# Editing a nanobody against the Rieske domain of YhfW

The target is the Rieske domain of YhfW, a putative 2Fe-2S iron-sulfur protein from Bacillus subtilis.

Target sequence: KPDVQFEDISPGEGKAVTINGRRAGAFRDETGCLHLVDTTCTHLGCEVEWNDSEHTWDCPCHGSRFKPSGEVVEGPAIKPLKQIDLD

Starting nanobody, numbered sequentially: QVQLVESGGGVVQPGRSLRLSCAASGSTSLIKYMGWYRQAPGKQRELVASIWVRRGVTNYADSVKGRFTISRDNSKNTMYLQMNSLKPEDTAVYYCYALAKQFLGGGSFKLRDYWGQGTQVTVSS

Structure prediction before any mutation:
């Protein structure tokens, strides 16, 4: 959606963004560091959505859930979300 | 572990030019994105221009497009902002920004941002 503005992401906040035309999720942790992931669910490719209550990326299609940095919390996905390296 | 030092600000008349520099030091090979932000009194800080280090892709705020040019000299680890045709509304403190990779071990990483201290640009008759 909107192009990323890294400054606008507060500690504890996750946000769906666009990085150079690529859909992405950004989360700023409590130490101030950013975690950038591709929001394509690794199960069947639905776009995951930020869950502010649980601090997870949730796939609306089949219920996969991922940590802010992309690790799987709950299947059916078995691979983590791809980290974005900004290359 | 990245330090950013801006220079080149000053007081100039409308229509004139300034060139800002941002020298980066420390773990500069891990910098992935750099940019210039500005903040005028009573306003929120806004992105002026950015550059993606590896691919060289640039982006500009609409208010400066065609007048400002961001560039980077990899050999000097220095980013520049050439500001032409300056207007009073360009008056602000200009900040250098960098986003650098931080490895966590085990092949994972996160990104940390760094800010310079700012340099004042004043465009006034």
């Amino acid at each position: 959606k909107p192009d990323v503005q890294f400054e606008d992401i507060s500690p504890g906040e996750g946000k769906a963004v666009t990085i150079n035309g690529r859909r992405a999720g950004a989360f700023r942790d409590e130490t101030g560091c950013l975690h950038l992931v591709d929001t394509t669910c690794t199960h069947l490719g639905c776009e995951v959505e930020w869950n502010d209550s649980e601090h997870t990326w949730d796939c609306p299609c089949h219920g996969s859930r991922f940590k802010p940095s992309g690790e799987v919390v709950e299947g059916p996905a078995i691979k983590p979300l791809k980290q974005i390296d900004l290359d | 572990q990245v330090q950013l030092v801006e220079s080149g600000g000053g007081v100039v008349q409308p229509g004139r030019s300034l060139r800002l520099s941002c020298a980066a030091s420390g773990s500069t090979s891990l910098i992935k994105y750099m940019g210039w932000y500005r903040q005028a009194p009573g306003k929120q800080r806004e992105l002026v221009a950015s550059i993606w280090v590896r691919r060289g892709v640039t982006n500009y705020a609409d208010s400066v497009k065609g007048r400002f040019t961001i560039s980077r000299d990899n050999s000097k680890n220095t980013m520049y902002l050439q500001m032409n045709s300056l207007k009073p509304e360009d008056t602000a403190v200009y900040y250098c920004y960098a986003l650098a990779k931080q490895f966590l071990g085990g092949g994972s990483f996160k990104l940390r941002d760094y800010w310079g201290q700012g340099t004042q640009v004043t465009v006034s008759s």

All structures and effects here come from prediction, and no binding was measured.

## Trial 1: S108W and R112S

In the binder's CDR3, S108 grazes target Q83, while R112 touches target C33 and hydrogen-bonds to the T31 backbone. The variant is predicted to bind more tightly and becomes the parent sequence, the basis for further edits.

W108 spreads across target S69, G70, E71, P80 and Q83, and binder G107 gains a backbone hydrogen bond to Q83. S112 only brushes C33. The broad indole surface probably outweighs the lost arginine contacts.

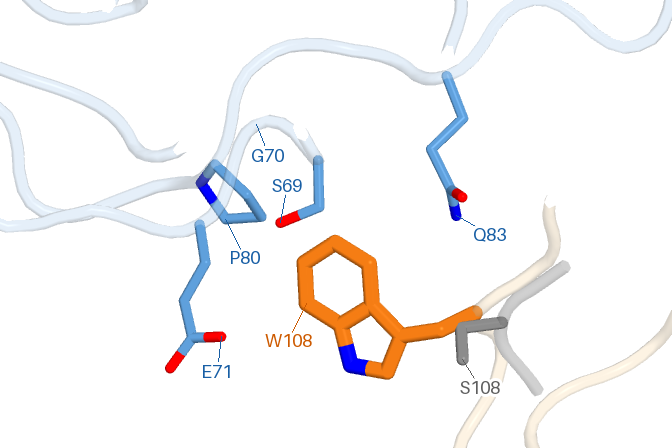
S108W beside target S69, G70, E71, P80 and Q83, with the old side chain gray, the new one orange and target residues blue. Only one of the repeated predictions is pictured each time, with dashes for its possible hydrogen bonds; the text follows the consensus of the predictions, so the two can differ.

## Trial 2: Y97F and L111S

In CDR3, Y97 rests on target F6. L111 lies against target L36 and L86 and forms a backbone hydrogen bond with L34. Predicted binding is much weaker, so the parent sequence stays.

S111 keeps the backbone bond but loses both leucine contacts, and F97 hardly reaches F6. Lost hydrophobic contact likely costs more than a new salt bridge from binder K110 to target D29 returns.

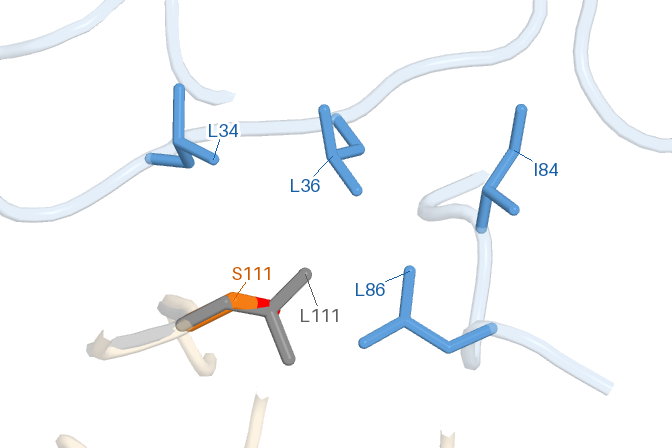
L111S with target L34, L36, I84 and L86.

## Trial 3: G107V and S112H

G107 bonds through its backbone to target Q83, and S112 skims target C33. This pair is predicted to bind much more weakly and is dropped.

The variant has no reliable placement on the target, so contacts cannot explain the result. Valine may disfavor a loop shape that glycine allows, but histidine could also be responsible.

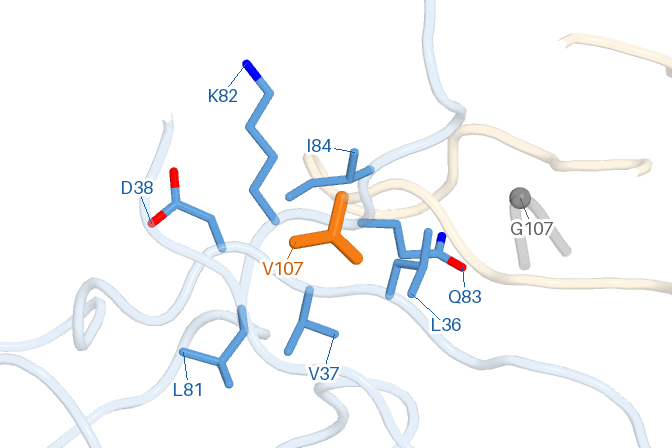
G107V laid onto the earlier design's pose, near target L36, V37, D38 and L81 through I84.

## Trial 4: K32N and W108T

K32, in CDR1, touches target L86 and forms a salt bridge with D87, while W108 covers the target patch around G70 and P80. Much weaker binding is predicted, and neither edit is kept.

N32 trades the salt bridge for a hydrogen bond. T108 reaches only Q83, and binder G107 loses its bond there. Both the lost charge pair and the smaller contact surface plausibly contribute.

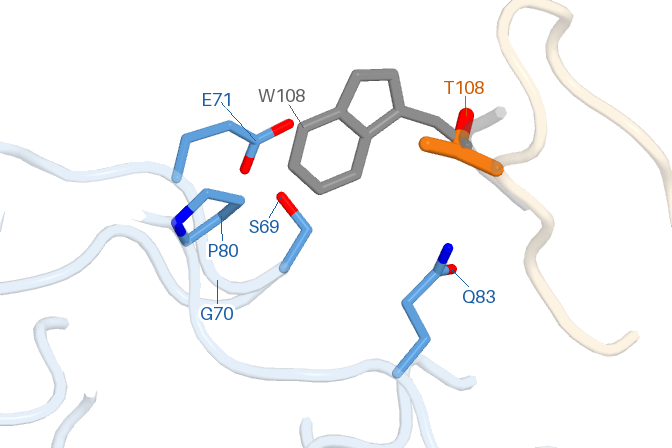
W108T with target S69, G70, E71, P80 and Q83.

## Trial 5: Y33F and L111R

Y33, in CDR1, leans on target F6, and L111 sits against target L36 and L86. The variant is expected to bind far more weakly and is set aside.

F33 still meets F6. R111 keeps the leucine contacts and hydrogen-bonds to the target backbone at I84 and D85, while binder R54 loses its salt bridge with target D87. Placing a charge among leucines may cost more than the new bonds repay.

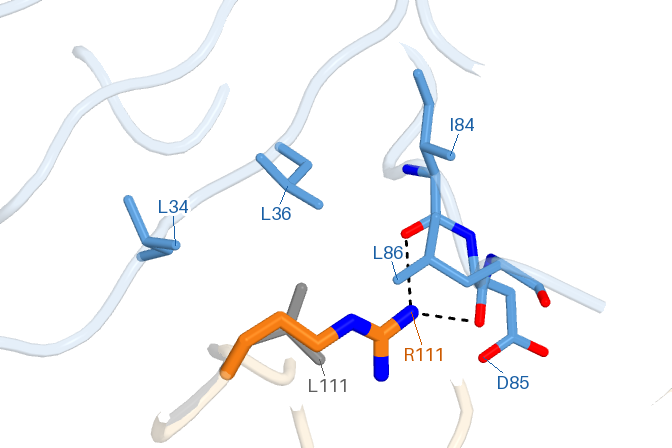
L111R with target L34, L36, I84, D85 and L86.

## Trial 6: R54K and F109V

R54, in CDR2, pairs with target D87. F109 lies along target Q83, I84 and D85, with a backbone hydrogen bond to Q83. The model predicts much weaker binding, leaving the parent sequence unchanged.

K54 bonds to the D87 backbone in place of the salt bridge, and V109 retains only its backbone bond. Valine is probably too short to cover this stretch, though either loss could matter.

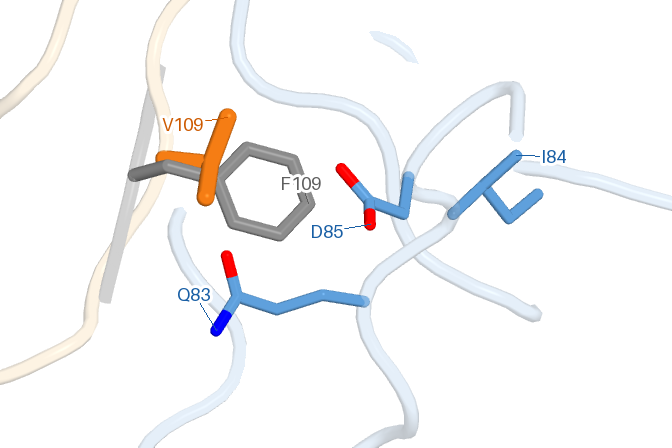
F109V with target Q83, I84 and D85.

## Trial 7: W52I and D113Q

W52, in CDR2, contacts target I19, N20 and L86, while D113, in CDR3, forms a salt bridge with target R28. Predicted binding is about the same, and the parent sequence is retained.

I52 makes only glancing contact with N20 and L86, Q113 hydrogen-bonds to R28, and binder K110 gains a salt bridge with target D29. Either the original contacts are dispensable or the changes offset each other.

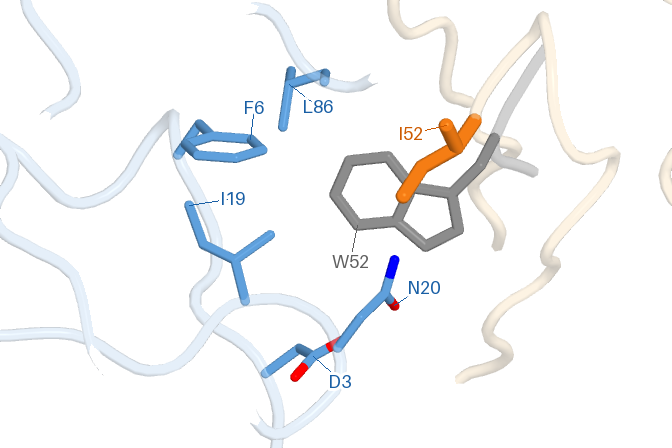
W52I with target D3, F6, I19, N20 and L86.

## Trial 8: L99I and W108N

L99, in CDR3, touches target F6 and L34, and W108 spans the patch around target P80. Together the edits are predicted to weaken binding, so they are discarded.

I99 keeps F6 but swaps L34 for L86. N108 makes no lasting contact, and the bond from binder G107 to target Q83 disappears again. Uncovering the patch seems the likelier cause.

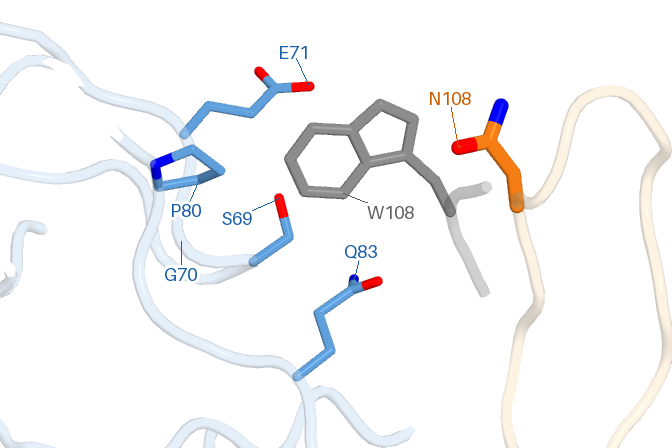
W108N with target S69, G70, E71, P80 and Q83.

## Trial 9: W108V and L111K

W108 covers that same patch, and L111 meets target L36 and L86. This variant is predicted to bind much more weakly and is not carried forward.

V108 loses steady contact, suggesting that hydrophobicity without size is insufficient. K111 still touches the leucines but brings them a charge, a likely penalty. Binder R55 also lets go of target D87.

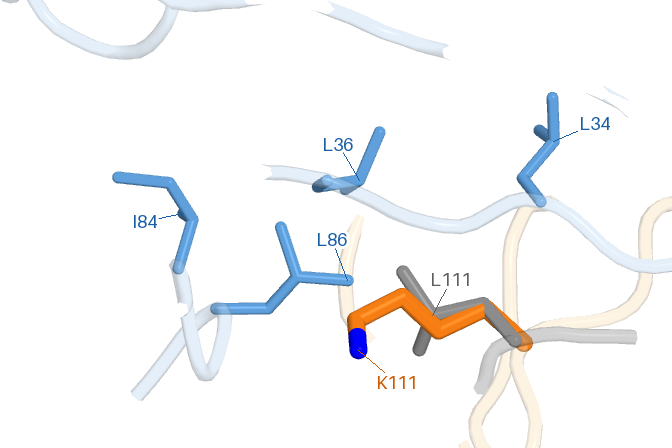
L111K with target L34, L36, I84 and L86.

## Trial 10: W108S and F109Y

W108 and F109 together cover the target from the P80 patch to D85. With both replaced, predicted binding is weaker, and the parent sequence stands.

S108 just brushes Q83. Y109 touches target Q83 and L86 and hydrogen-bonds to the I84 backbone, while binder R55 loses target D87. The new bond apparently cannot offset these losses.

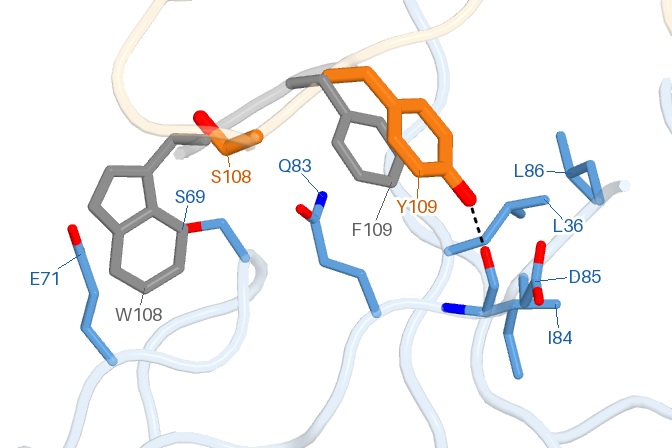
F109Y and W108S with target L36, S69, E71 and Q83 through L86.

## Trial 11: Y33G and L111V

Y33 contacts target F6, and L111 contacts target L36 and L86. The prediction is for far weaker binding, so both edits are dropped.

V111 preserves the leucine contacts, but G33 has no side chain to offer F6, and binder R55 again loses target D87. The missing ring may matter, as may a looser fit from the shorter valine.

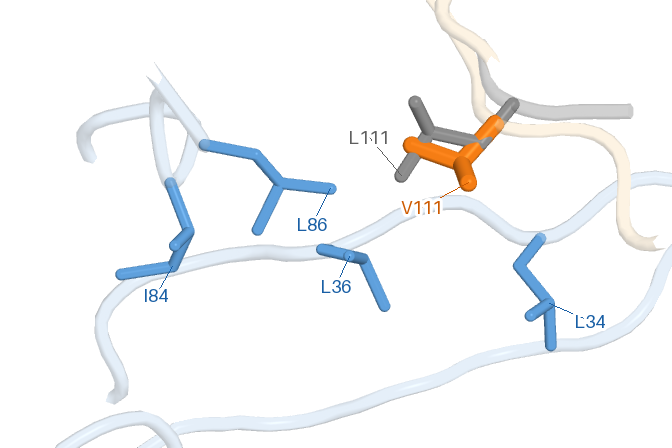
L111V with target L34, L36, I84 and L86.

## Trial 12: K110R and L111H

In CDR3, K110 lies against target C33 and H35, next to L111 on target L36 and L86. The variant is predicted to bind more tightly and becomes the parent sequence.

R110 keeps those contacts, adding a salt bridge with target D29 and a hydrogen bond to T31. H111 retains the L34 backbone bond and rests on target D85 and L86. The added polar bonds, a well-fitting flat ring or both may explain the gain, which comes despite binder R54 losing its salt bridge with target D87.

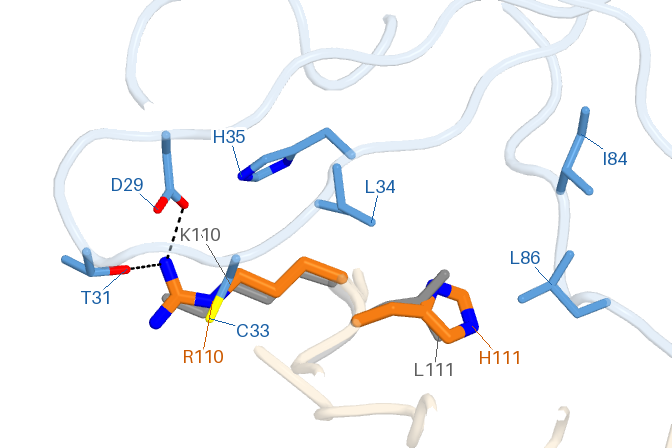
L111H and K110R with target D29, T31, C33, L34, H35, I84 and L86.

## Trial 13: W52Y and H111F

W52 touches target F6, I19, N20 and L86 and hydrogen-bonds to N20, while H111 meets target D85 and L86. Tighter binding is predicted, and both edits enter the parent sequence.

Y52 gives up F6 and the N20 bond but hydrogen-bonds to target D3. Binder L47, V57 and N59 gain contacts with target Q5, N20 and D3, respectively. F111 recovers target L36, and its nonpolar ring probably suits the leucines, though either edit could drive the gain.

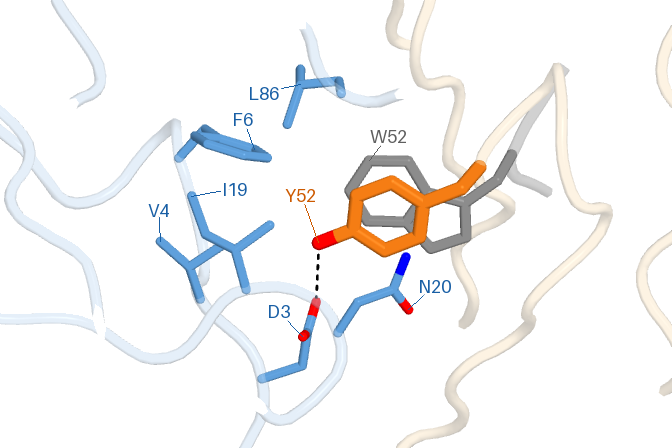
W52Y with target D3, V4, F6, I19, N20 and L86.

## Trial 14: V57I and R110K

V57, in CDR2, touches target N20, and R110 bonds to target D29 and T31. Predicted binding is essentially unchanged, so the parent sequence stays.

I57 still meets N20. K110 loses both polar bonds but keeps target C33 and H35. Those bonds may therefore be worth little, hinting that the histidine mattered more in trial 12.

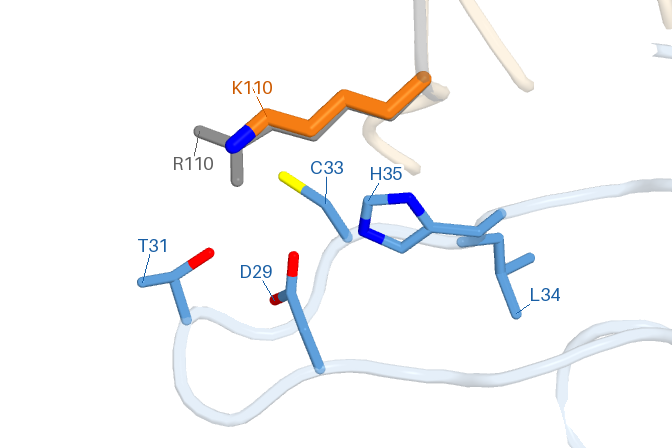
R110K with target D29, T31, C33, L34 and H35.

## Trial 15: L99M and F111L

L99 contacts target F6 and L34, and F111 contacts target L36, D85 and L86. The pair is predicted to bind more weakly and is left behind.

M99 keeps the same partners, whereas L111 does not reach D85. Phenylalanine probably fills the site better, although methionine's flexibility could also carry a cost.

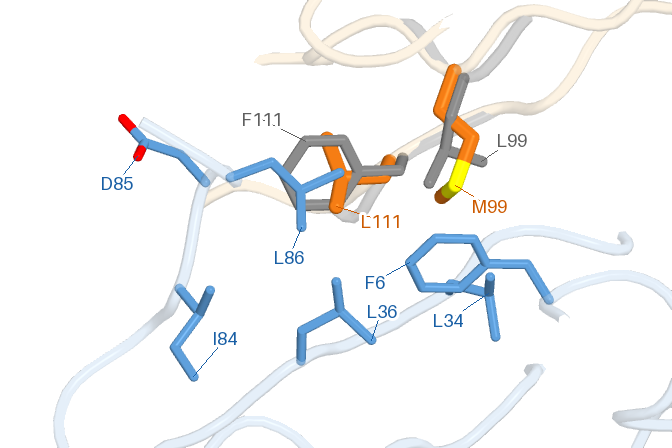
F111L and L99M with target F6, L34, L36, I84, D85 and L86.

## Trial 16: Y33A and Y52T

Y33 rests on target F6, while Y52 touches target D3, I19, N20 and L86. Replacing both weakens predicted binding, and the tyrosines are retained.

A33 and T52 merely graze L86, and binder V57 and N59 lose their target contacts. The small side chains likely leave this side of the interface underfilled.

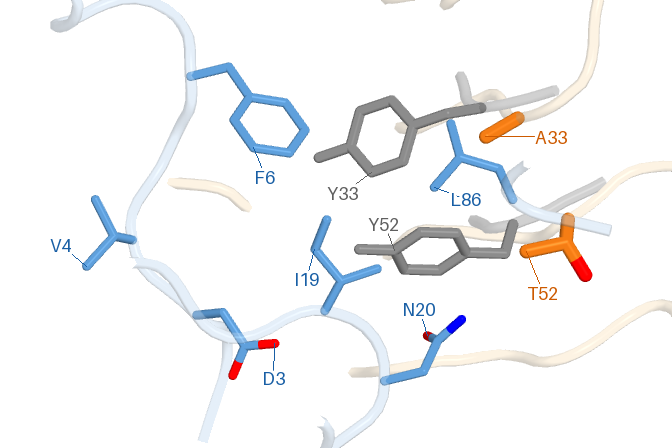
Y52T and Y33A with target D3, V4, F6, I19, N20 and L86.

## Trial 17: F109P and F111Y

F109 runs along target Q83 to D85, and F111 sits against target L36, D85 and L86. The variant is predicted to bind much more weakly and is discarded.

P109 touches only Q83 and, lacking an amide hydrogen, loses the backbone bond to it, as does binder G107. Y111 adds hydrogen bonds to the target backbone at I84 and L86. Proline probably disrupts the loop's fit, though burying tyrosine's hydroxyl may also be costly.

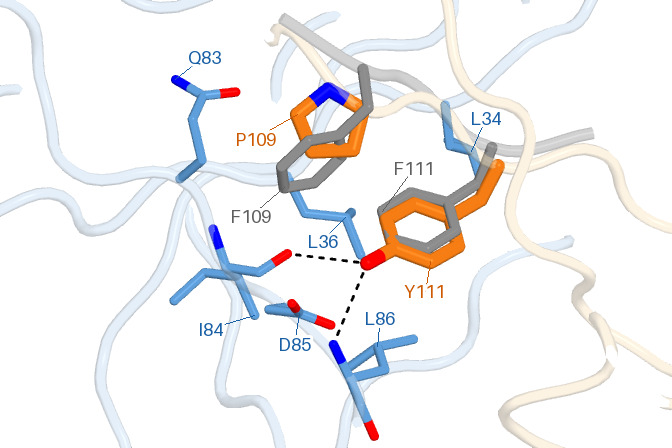
F111Y and F109P with target L34, L36 and Q83 through L86.

## What this target wants from a binder

The best design comes from trial 13 and carries W52Y, S108W, K110R, L111F and R112S. It has a confidently modelled interface and is predicted to bind much more tightly than the starting nanobody.

Final sequence: QVQLVESGGGVVQPGRSLRLSCAASGSTSLIKYMGWYRQAPGKQRELVASIYVRRGVTNYADSVKGRFTISRDNSKNTMYLQMNSLKPEDTAVYYCYALAKQFLGGGWFRFSDYWGQGTQVTVSS

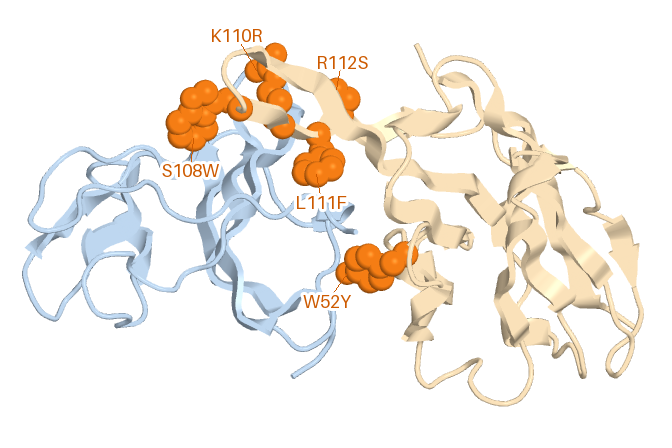
The final complex, with the target pale blue, the binder pale orange and side chains that differ from the start as orange spheres.

Because edits came in pairs, individual preferences remain inferences. The predictions chiefly favor aromatic side chains in CDR3: W108 over the target's P80 patch, F109 along Q83 to D85, and F111 against L36 and L86. Backbone hydrogen bonds from binder G107 and F109 to target Q83, and from F111 to target L34, accompany them.

Elsewhere, the favored design holds target F6 with binder Y33, Y97 and L99, and reaches target D3 with Y52. Binder K32, R54 and R55 gather around the acidic target D87. Arginine and lysine both appear acceptable at binder position 110, and positions 52, 57 and 113 show some tolerance.

The predictions argue against smaller residues at binder positions 33 and 108, valine at 107, valine or proline at 109, and small or positively charged residues at 111. Extra hydrogen bonds do not reliably help, and covering the target with well-fitted rings appears to matter more.